Reading a nanobody interface on a bacterial nuclease domain

The surface this nanobody covers is a helix bearing several small or hydrophobic side chains, together with neighboring, more polar loops. It belongs to a bacterial MobA/VirD2-like nuclease domain-containing protein. All structures and effects on binding here are computed, not measured.

Target sequence: MKGMNRIKRGTGFRGALDYVFGRDAAHKDEPGELIGGNMSGTDVRQLSREFAAVRALRPDIGKPVWHNSLRLPAGETLPPERWKTLCDDYMQRMGFTPDHPRCYVMHNDAQGQHIHVLASRVSATGAV

Starting nanobody: QVQLQESGGGLVQPGGSLTLSCAASGYTSSINQTGWFRQAPGKENEGVAAINTRSRSTTYADSVKGRFTISRDNAKDTVYLRMNSLKPEDTAIYYCASVRLSRSRGKILVYWGQGTQVTVSS

This is the structural model for those sequences.
Amino acid sequence: MKGMNRIKRGTGFRGALDYVFGRDAAHKDEPGELIGGNMSGTDVRQLSREFAAVRALRPDIGKPVWHNSLRLPAGETLPPERWKTLCDDYMQRMGFTPDHPRCYVMHNDAQGQHIHVLASRVSATGAV
Amino acid sequence: QVQLQESGGGLVQPGGSLTLSCAASGYTSSINQTGWFRQAPGKENEGVAAINTRSRSTTYADSVKGRFTISRDNAKDTVYLRMNSLKPEDTAIYYCASVRLSRSRGKILVYWGQGTQVTVSS
């Protein structure tokens, strides 16, 4: 698994969701596919509202957004269900509980398959 | 399902006070947390204050500490936001949101009110 050292923290979920779902130079017109997480929304607008609501439980936290990109070795792919299991395990290893909002967005590009793990440092119970 | 209804917004002069209410109905016993959220024109949504249903602990944005107080009336399933020393920059649509953790669905469920306008104008 590559890219685990690419962890970023941010201030706003809408911007982060636009980034992980949208087109950027690394994705070259291949929009992301939502393949897992623990939220109910299916698009940027719905997810942004859900993440923002949980974020509002801890307005004192300045950088609630947590983002990490995970990439498989060149030439390897996983089906979405395997990616979901891998991401759930990874999140647990990184110290997130099932109560922390998250979504997993999968991309394919010239460098291979990768996934964006977008999570909240604020849990549904208000813990950080 | 959980339904939330805000009330108490209005027009007030700088230095004035308002109390917002967020009345919950439906599966209210399963709500983990309730918070207040505001959005001013042209700005991103901002969390204002939150209260944990079980522990009763509260949190506040720095911009409102000492001026706003969040509280809960368990008997009425209602969360209040008392806003004192209001400033023009407090002008926004205020929303309440409640968070429920669904263990059976493995999901975090979020419920929103419709919002109530607060305008602070000299």

Numbering runs sequentially along each chain, not by an antibody scheme. Each mutant is compared with its parent, the best design so far.

Problem: What do Val99→Ile and Lys107→Glu, both in the binder's CDR3, do to the starting design?

Solution: Predicted binding stays about the same, and the parent is kept. Ile99 retains valine's contacts with target Val54 and Leu57 but loses Ala124. Glu107 gives up lysine's hydrogen bond to the target's Met39 backbone and only grazes Asn38, with little net effect.

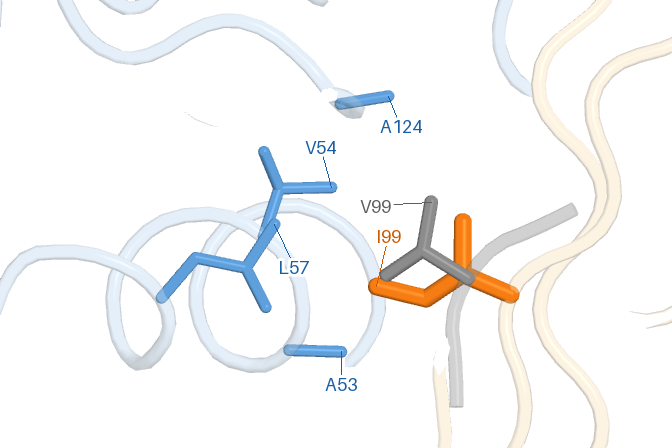
Val99→Ile is shown with the old side chain gray, the new one orange, and target Ala53, Val54, Leu57 and Ala124 blue. Dashes in these pictures mark polar contacts in a single prediction; the discussion ignores those that don't recur across predictions.

Problem: How does Asn32→Val in CDR1 fare with Val99→Phe?

Solution: The modelled interaction is essentially unchanged, so the parent stays. Binder position 32 skims target Ala124 either way. Phe99 trades target Ala124 for Ala53, which binder Val110 stops touching, suggesting that the ring mostly redistributes contact.

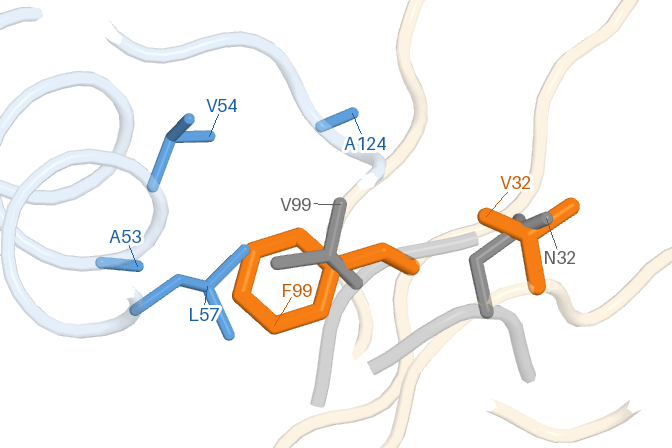
Val99→Phe and Asn32→Val appear with target Ala53, Leu57 and Ala124.

Problem: What follows from Thr34→Asn in CDR1 with Ile108→Lys and Leu109→Tyr in CDR3?

Solution: These changes are predicted to weaken binding greatly. The parent's Thr34 and Leu109 hardly reach the target, whereas Ile108 nestles among target Asn38, Met39, Asp99, Pro101 and Ala124. Burying a charge there is plausibly costly, but the mutant cannot be placed reliably enough to show new contacts.

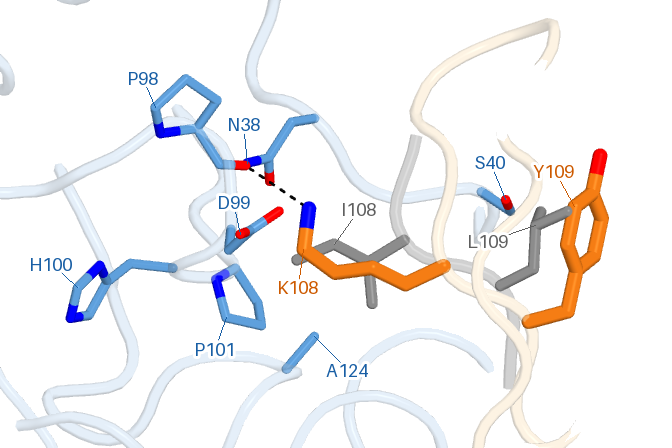
Ile108→Lys and Leu109→Tyr are drawn with target Asn38, Ser40 and Pro101.

Problem: What happens with Gln33→Glu in CDR1 plus Leu101→Phe and Gly106→Trp in CDR3?

Solution: Predicted binding holds level, and the parent remains. Glu33 keeps target Leu57 but loses glutamine's hydrogen bond to the Thr125 backbone. Phe101 adds target Pro98 to its Asp99 contact, and Trp106 reaches target Asp88 and Pro98. Gains and losses may cancel.

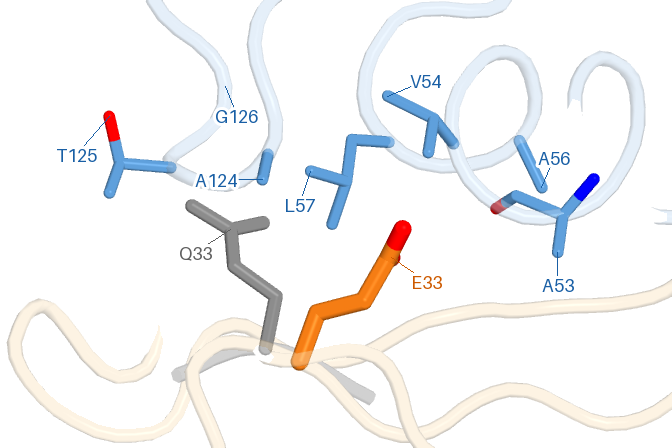
Gln33→Glu is shown beside target Leu57 and Thr125.

Problem: How does the pair Val99→Met and Lys107→Tyr compare?

Solution: The modelled interaction gets weaker. Met99 exchanges target Ala124 for Ala53. Tyr107 loses the hydrogen bond to target Met39, but bonds to Asn38 and Asp99 and touches Pro98. These contacts do not readily explain the decline.

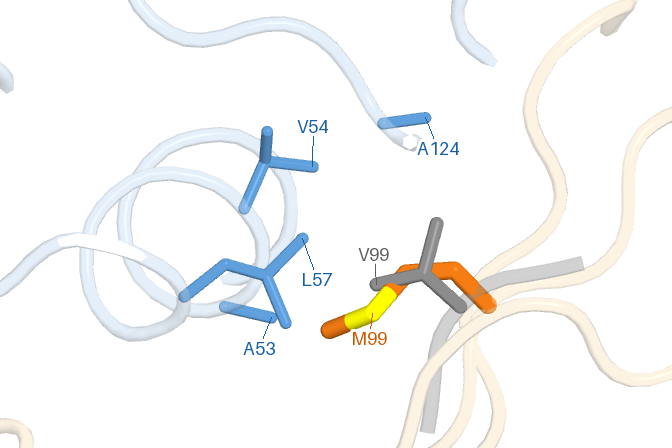
Val99→Met appears with target Ala53, Val54 and Leu57.

Problem: What comes of combining Thr34→Ser, Ser57→Arg in CDR2, and Val99→Ile?

Solution: The combination is predicted to strengthen binding, and it becomes the parent. Ile99 rests against target Val54 and Leu57, letting go of Ala124. Ser34 has no lasting contact, and Arg57 merely brushes target Thr125 and Gly126. Elsewhere, binder Arg103 gains a salt bridge to target Asp99. CDR3 may have settled differently, though no single change can take the credit.

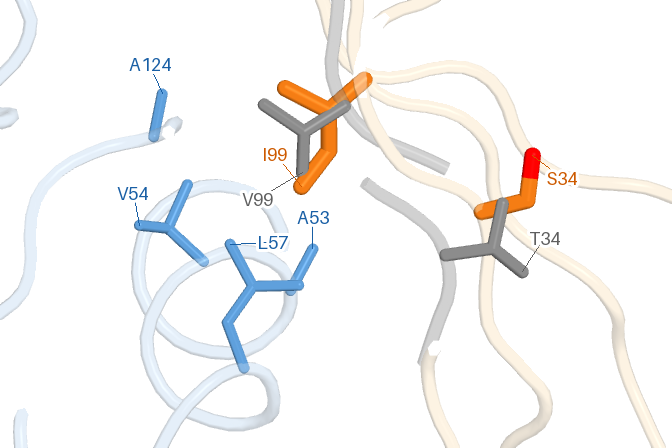
Val99→Ile and Thr34→Ser are drawn with target Val54 and Leu57.

Problem: On this parent, what do Gln33→Ala and Leu101→Ile do?

Solution: The modelled interaction gets stronger, and both changes are carried forward. Each position keeps its target partners, Leu57 for Ala33, and Asp99 and Ala124 for Ile101. Binder Ile99 now also meets target Ala53, while binder Thr59 moves its hydrogen bond from the target's Leu57 backbone to that of Ala56 and touches Pro59. The new shapes may seat the helix more snugly.

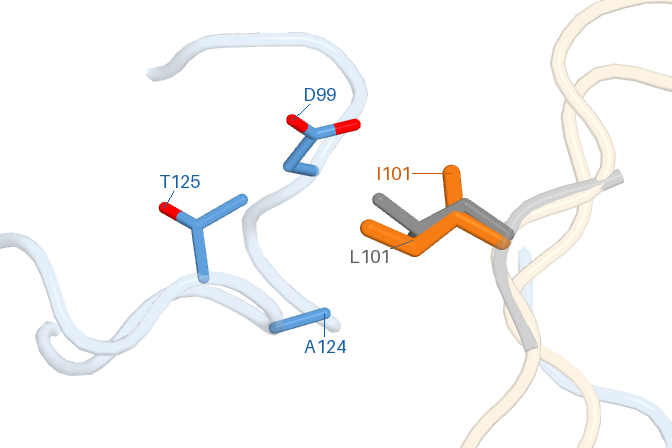
Leu101→Ile is shown with target Asp99, Ala124 and Thr125.

Problem: What is the effect of Ile108→Tyr and Val110→Tyr in CDR3?

Solution: Predicted binding weakens sharply. Tyr110 keeps valine's partners, target Glu50 and Ala53. Tyr108 adds hydrogen bonds to target Ser40, Asp99 and Ala124 but no longer lies snugly against Asn38 and Met39. Binder Ile99 loses target Leu57, and binder Lys107 its bond to target Met39, so the rings may displace their neighbors.

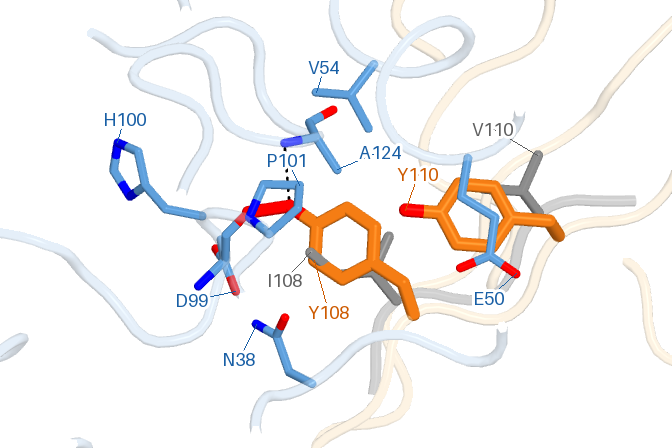
Ile108→Tyr and Val110→Tyr appear with target Asn38, Glu50 and Asp99.

Problem: How do Gly106→Phe, Ile108→Thr and Leu109→Asn fare together?

Solution: The modelled interaction becomes much weaker. Phe106 reaches target Pro98, and Asn109 hydrogen-bonds to target Ser40. Thr108 bonds through its backbone but loses all of isoleucine's packing, probably because it is too short and polar to fill that space.

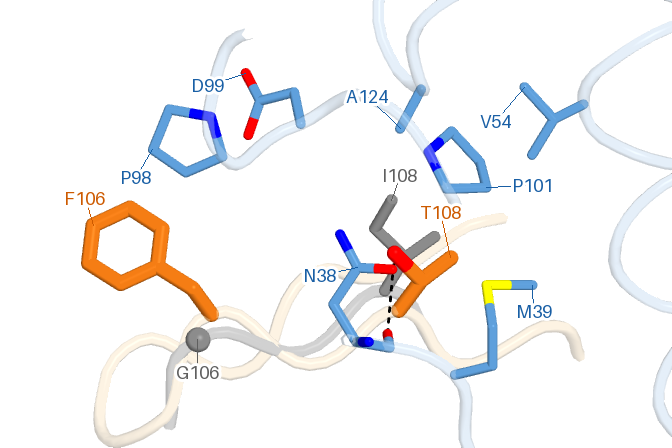
Ile108→Thr and Gly106→Phe are drawn with target Asn38, Pro98 and Pro101.

Problem: What if Ile108→Tyr is paired with Ile101→Leu?

Solution: A large weakening is predicted. Leu101 loses target Ala124. Tyr108 keeps most of isoleucine's partners, trading target Asp99 for Val54, but binder Lys107 again loses its bond to target Met39. That recurrence suggests tyrosine disturbs the fit of this loop.

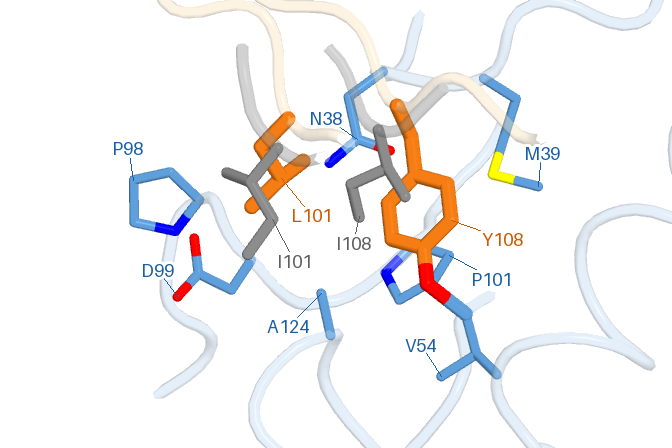
Ile108→Tyr and Ile101→Leu are shown with target Met39, Asp99 and Ala124.

Problem: What results from Thr59→Gln in CDR2 with Arg103→Lys and Ile108→Leu in CDR3?

Solution: Together they are predicted to weaken binding. Gln59 touches target Leu57 but drops the bond to Ala56, and Lys103, although still positive, loses the salt bridge to target Asp99. Leu108 packs against only target Val54 and Pro101. Matching charge or greasiness may be insufficient when the shape differs.

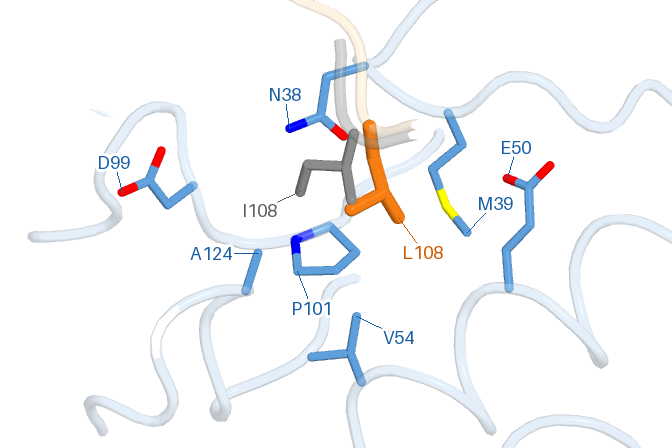
Ile108→Leu appears with target Asn38, Val54 and Pro101.

Problem: Where do Ala33→Tyr, Ile99→Val and Ile101→Leu lead?

Solution: They give a weaker modelled interaction. Tyr33 hydrogen-bonds to the target backbone at Ala53 and Val54, and Leu101 keeps that position's partners. However, the shorter Val99 nearly leaves the helix, and binder Ala50 loses target Leu57. Lost hydrophobic contact may outweigh the new bonds.

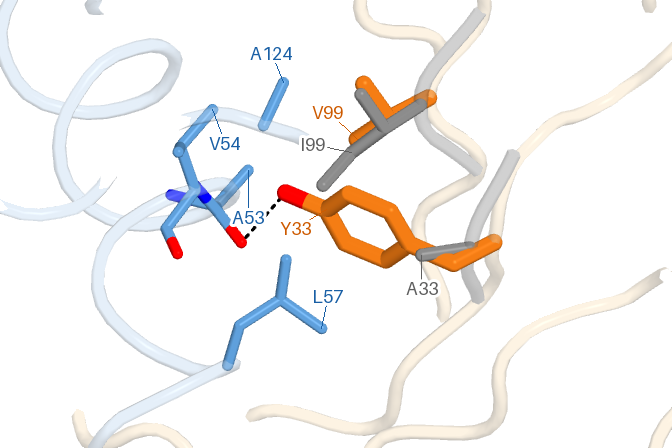
Ala33→Tyr and Ile99→Val are drawn with target Ala53, Val54 and Leu57.

Problem: What about Thr59→Ile, Gly106→Met and Leu109→Asp?

Solution: Expected binding scarcely moves, and the parent stands. Ile59 still touches target Pro59 but, lacking a hydroxyl, loses the bond to Ala56, and binder Ala50 leaves target Leu57. Met106 meets target Pro98 and Asp109 bonds to target Ser40, perhaps compensating.

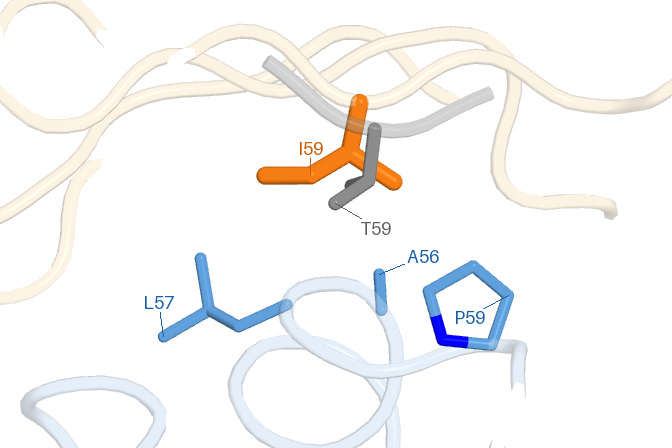
Thr59→Ile is shown with target Ala56, Leu57 and Pro59.

Problem: How does the parent respond to Asn52→Asp in CDR2, Thr59→Ser and Ile108→Gln?

Solution: Binding is predicted to be far weaker. Position 52 stays at the fringe of target Thr125, and Ser59 keeps threonine's contacts while adding a bond to the target's Leu57 backbone. Gln108 still bonds through its backbone but packs against target Pro101 alone, making this polar replacement the likeliest cause.

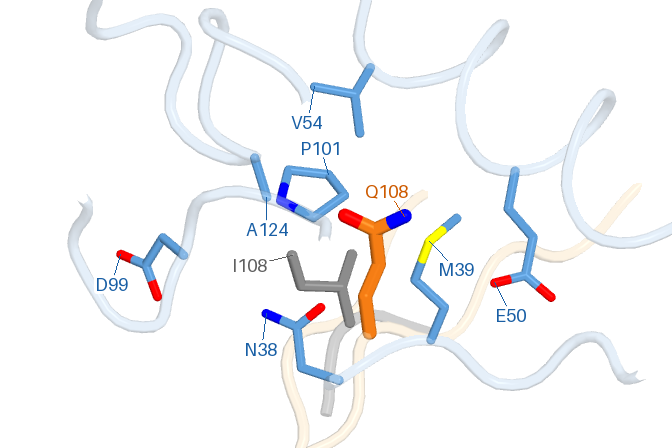
Ile108→Gln appears with target Asn38, Met39 and Pro101.

Problem: What do Ala33→Val, Ile101→Arg and Lys107→Gly bring?

Solution: The modelled interaction weakens greatly. Val33 still meets target Leu57, though binder Ile99 loses it. Arg101 leaves target Ala124 and forms a salt bridge with Asp99 as binder Arg103 loses its own, apparently just swapping one bridge for another. Gly107 loses the bond to target Met39 and may loosen the loop.

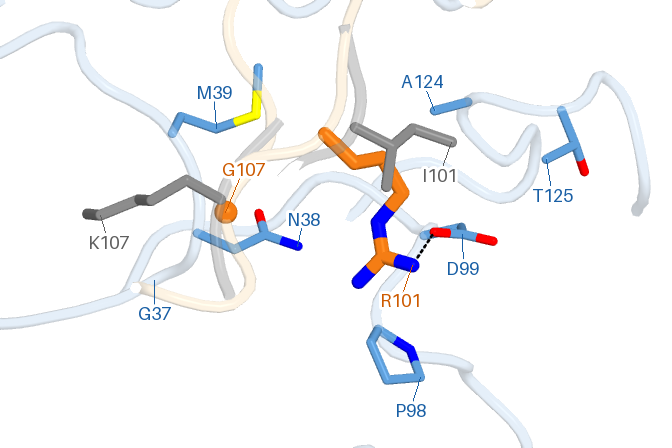
Ile101→Arg and Lys107→Gly are drawn with target Asn38, Met39 and Asp99.

The best design overall carries Gln33→Ala, Thr34→Ser, Ser57→Arg, Val99→Ile and Leu101→Ile. Its interface is modelled with confidence, and it is predicted to bind far more strongly than the starting nanobody.

Final sequence: QVQLQESGGGLVQPGGSLTLSCAASGYTSSINASGWFRQAPGKENEGVAAINTRSRRTTYADSVKGRFTISRDNAKDTVYLRMNSLKPEDTAIYYCASIRISRSRGKILVYWGQGTQVTVSS

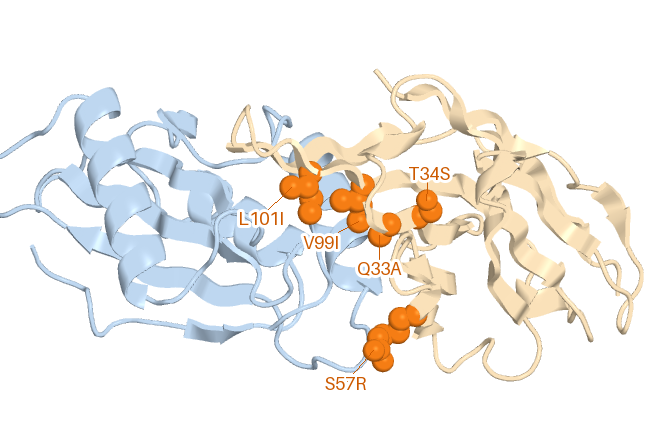
The whole final complex shows the target in pale blue, the binder in pale orange, and the changed side chains as orange spheres.

Above all, the predictions favor isoleucine at binder position 108, with its backbone bonded to target Asn38 and its side chain among Met39, Asp99, Pro101 and Ala124. Every mutant replacing it has weaker predicted binding, although each also carries other changes.

Along the target helix, they favor hydrophobic cover: binder Ile99 and a small Ala33 around target Leu57, supported by binder Ala50, Val110 and the framework's Phe37 and Trp112. At the target loops, the favored set is binder Ile101 against target Ala124, Arg103 paired with target Asp99, and Lys107 bonded to the target's Met39 backbone.

Binder positions 59, 106 and 109 accept some variation without predicted gain. The changes to avoid are charged, polar or aromatic residues at binder position 108, and those that add a hydrogen bond or salt bridge at the expense of the central hydrophobic fit.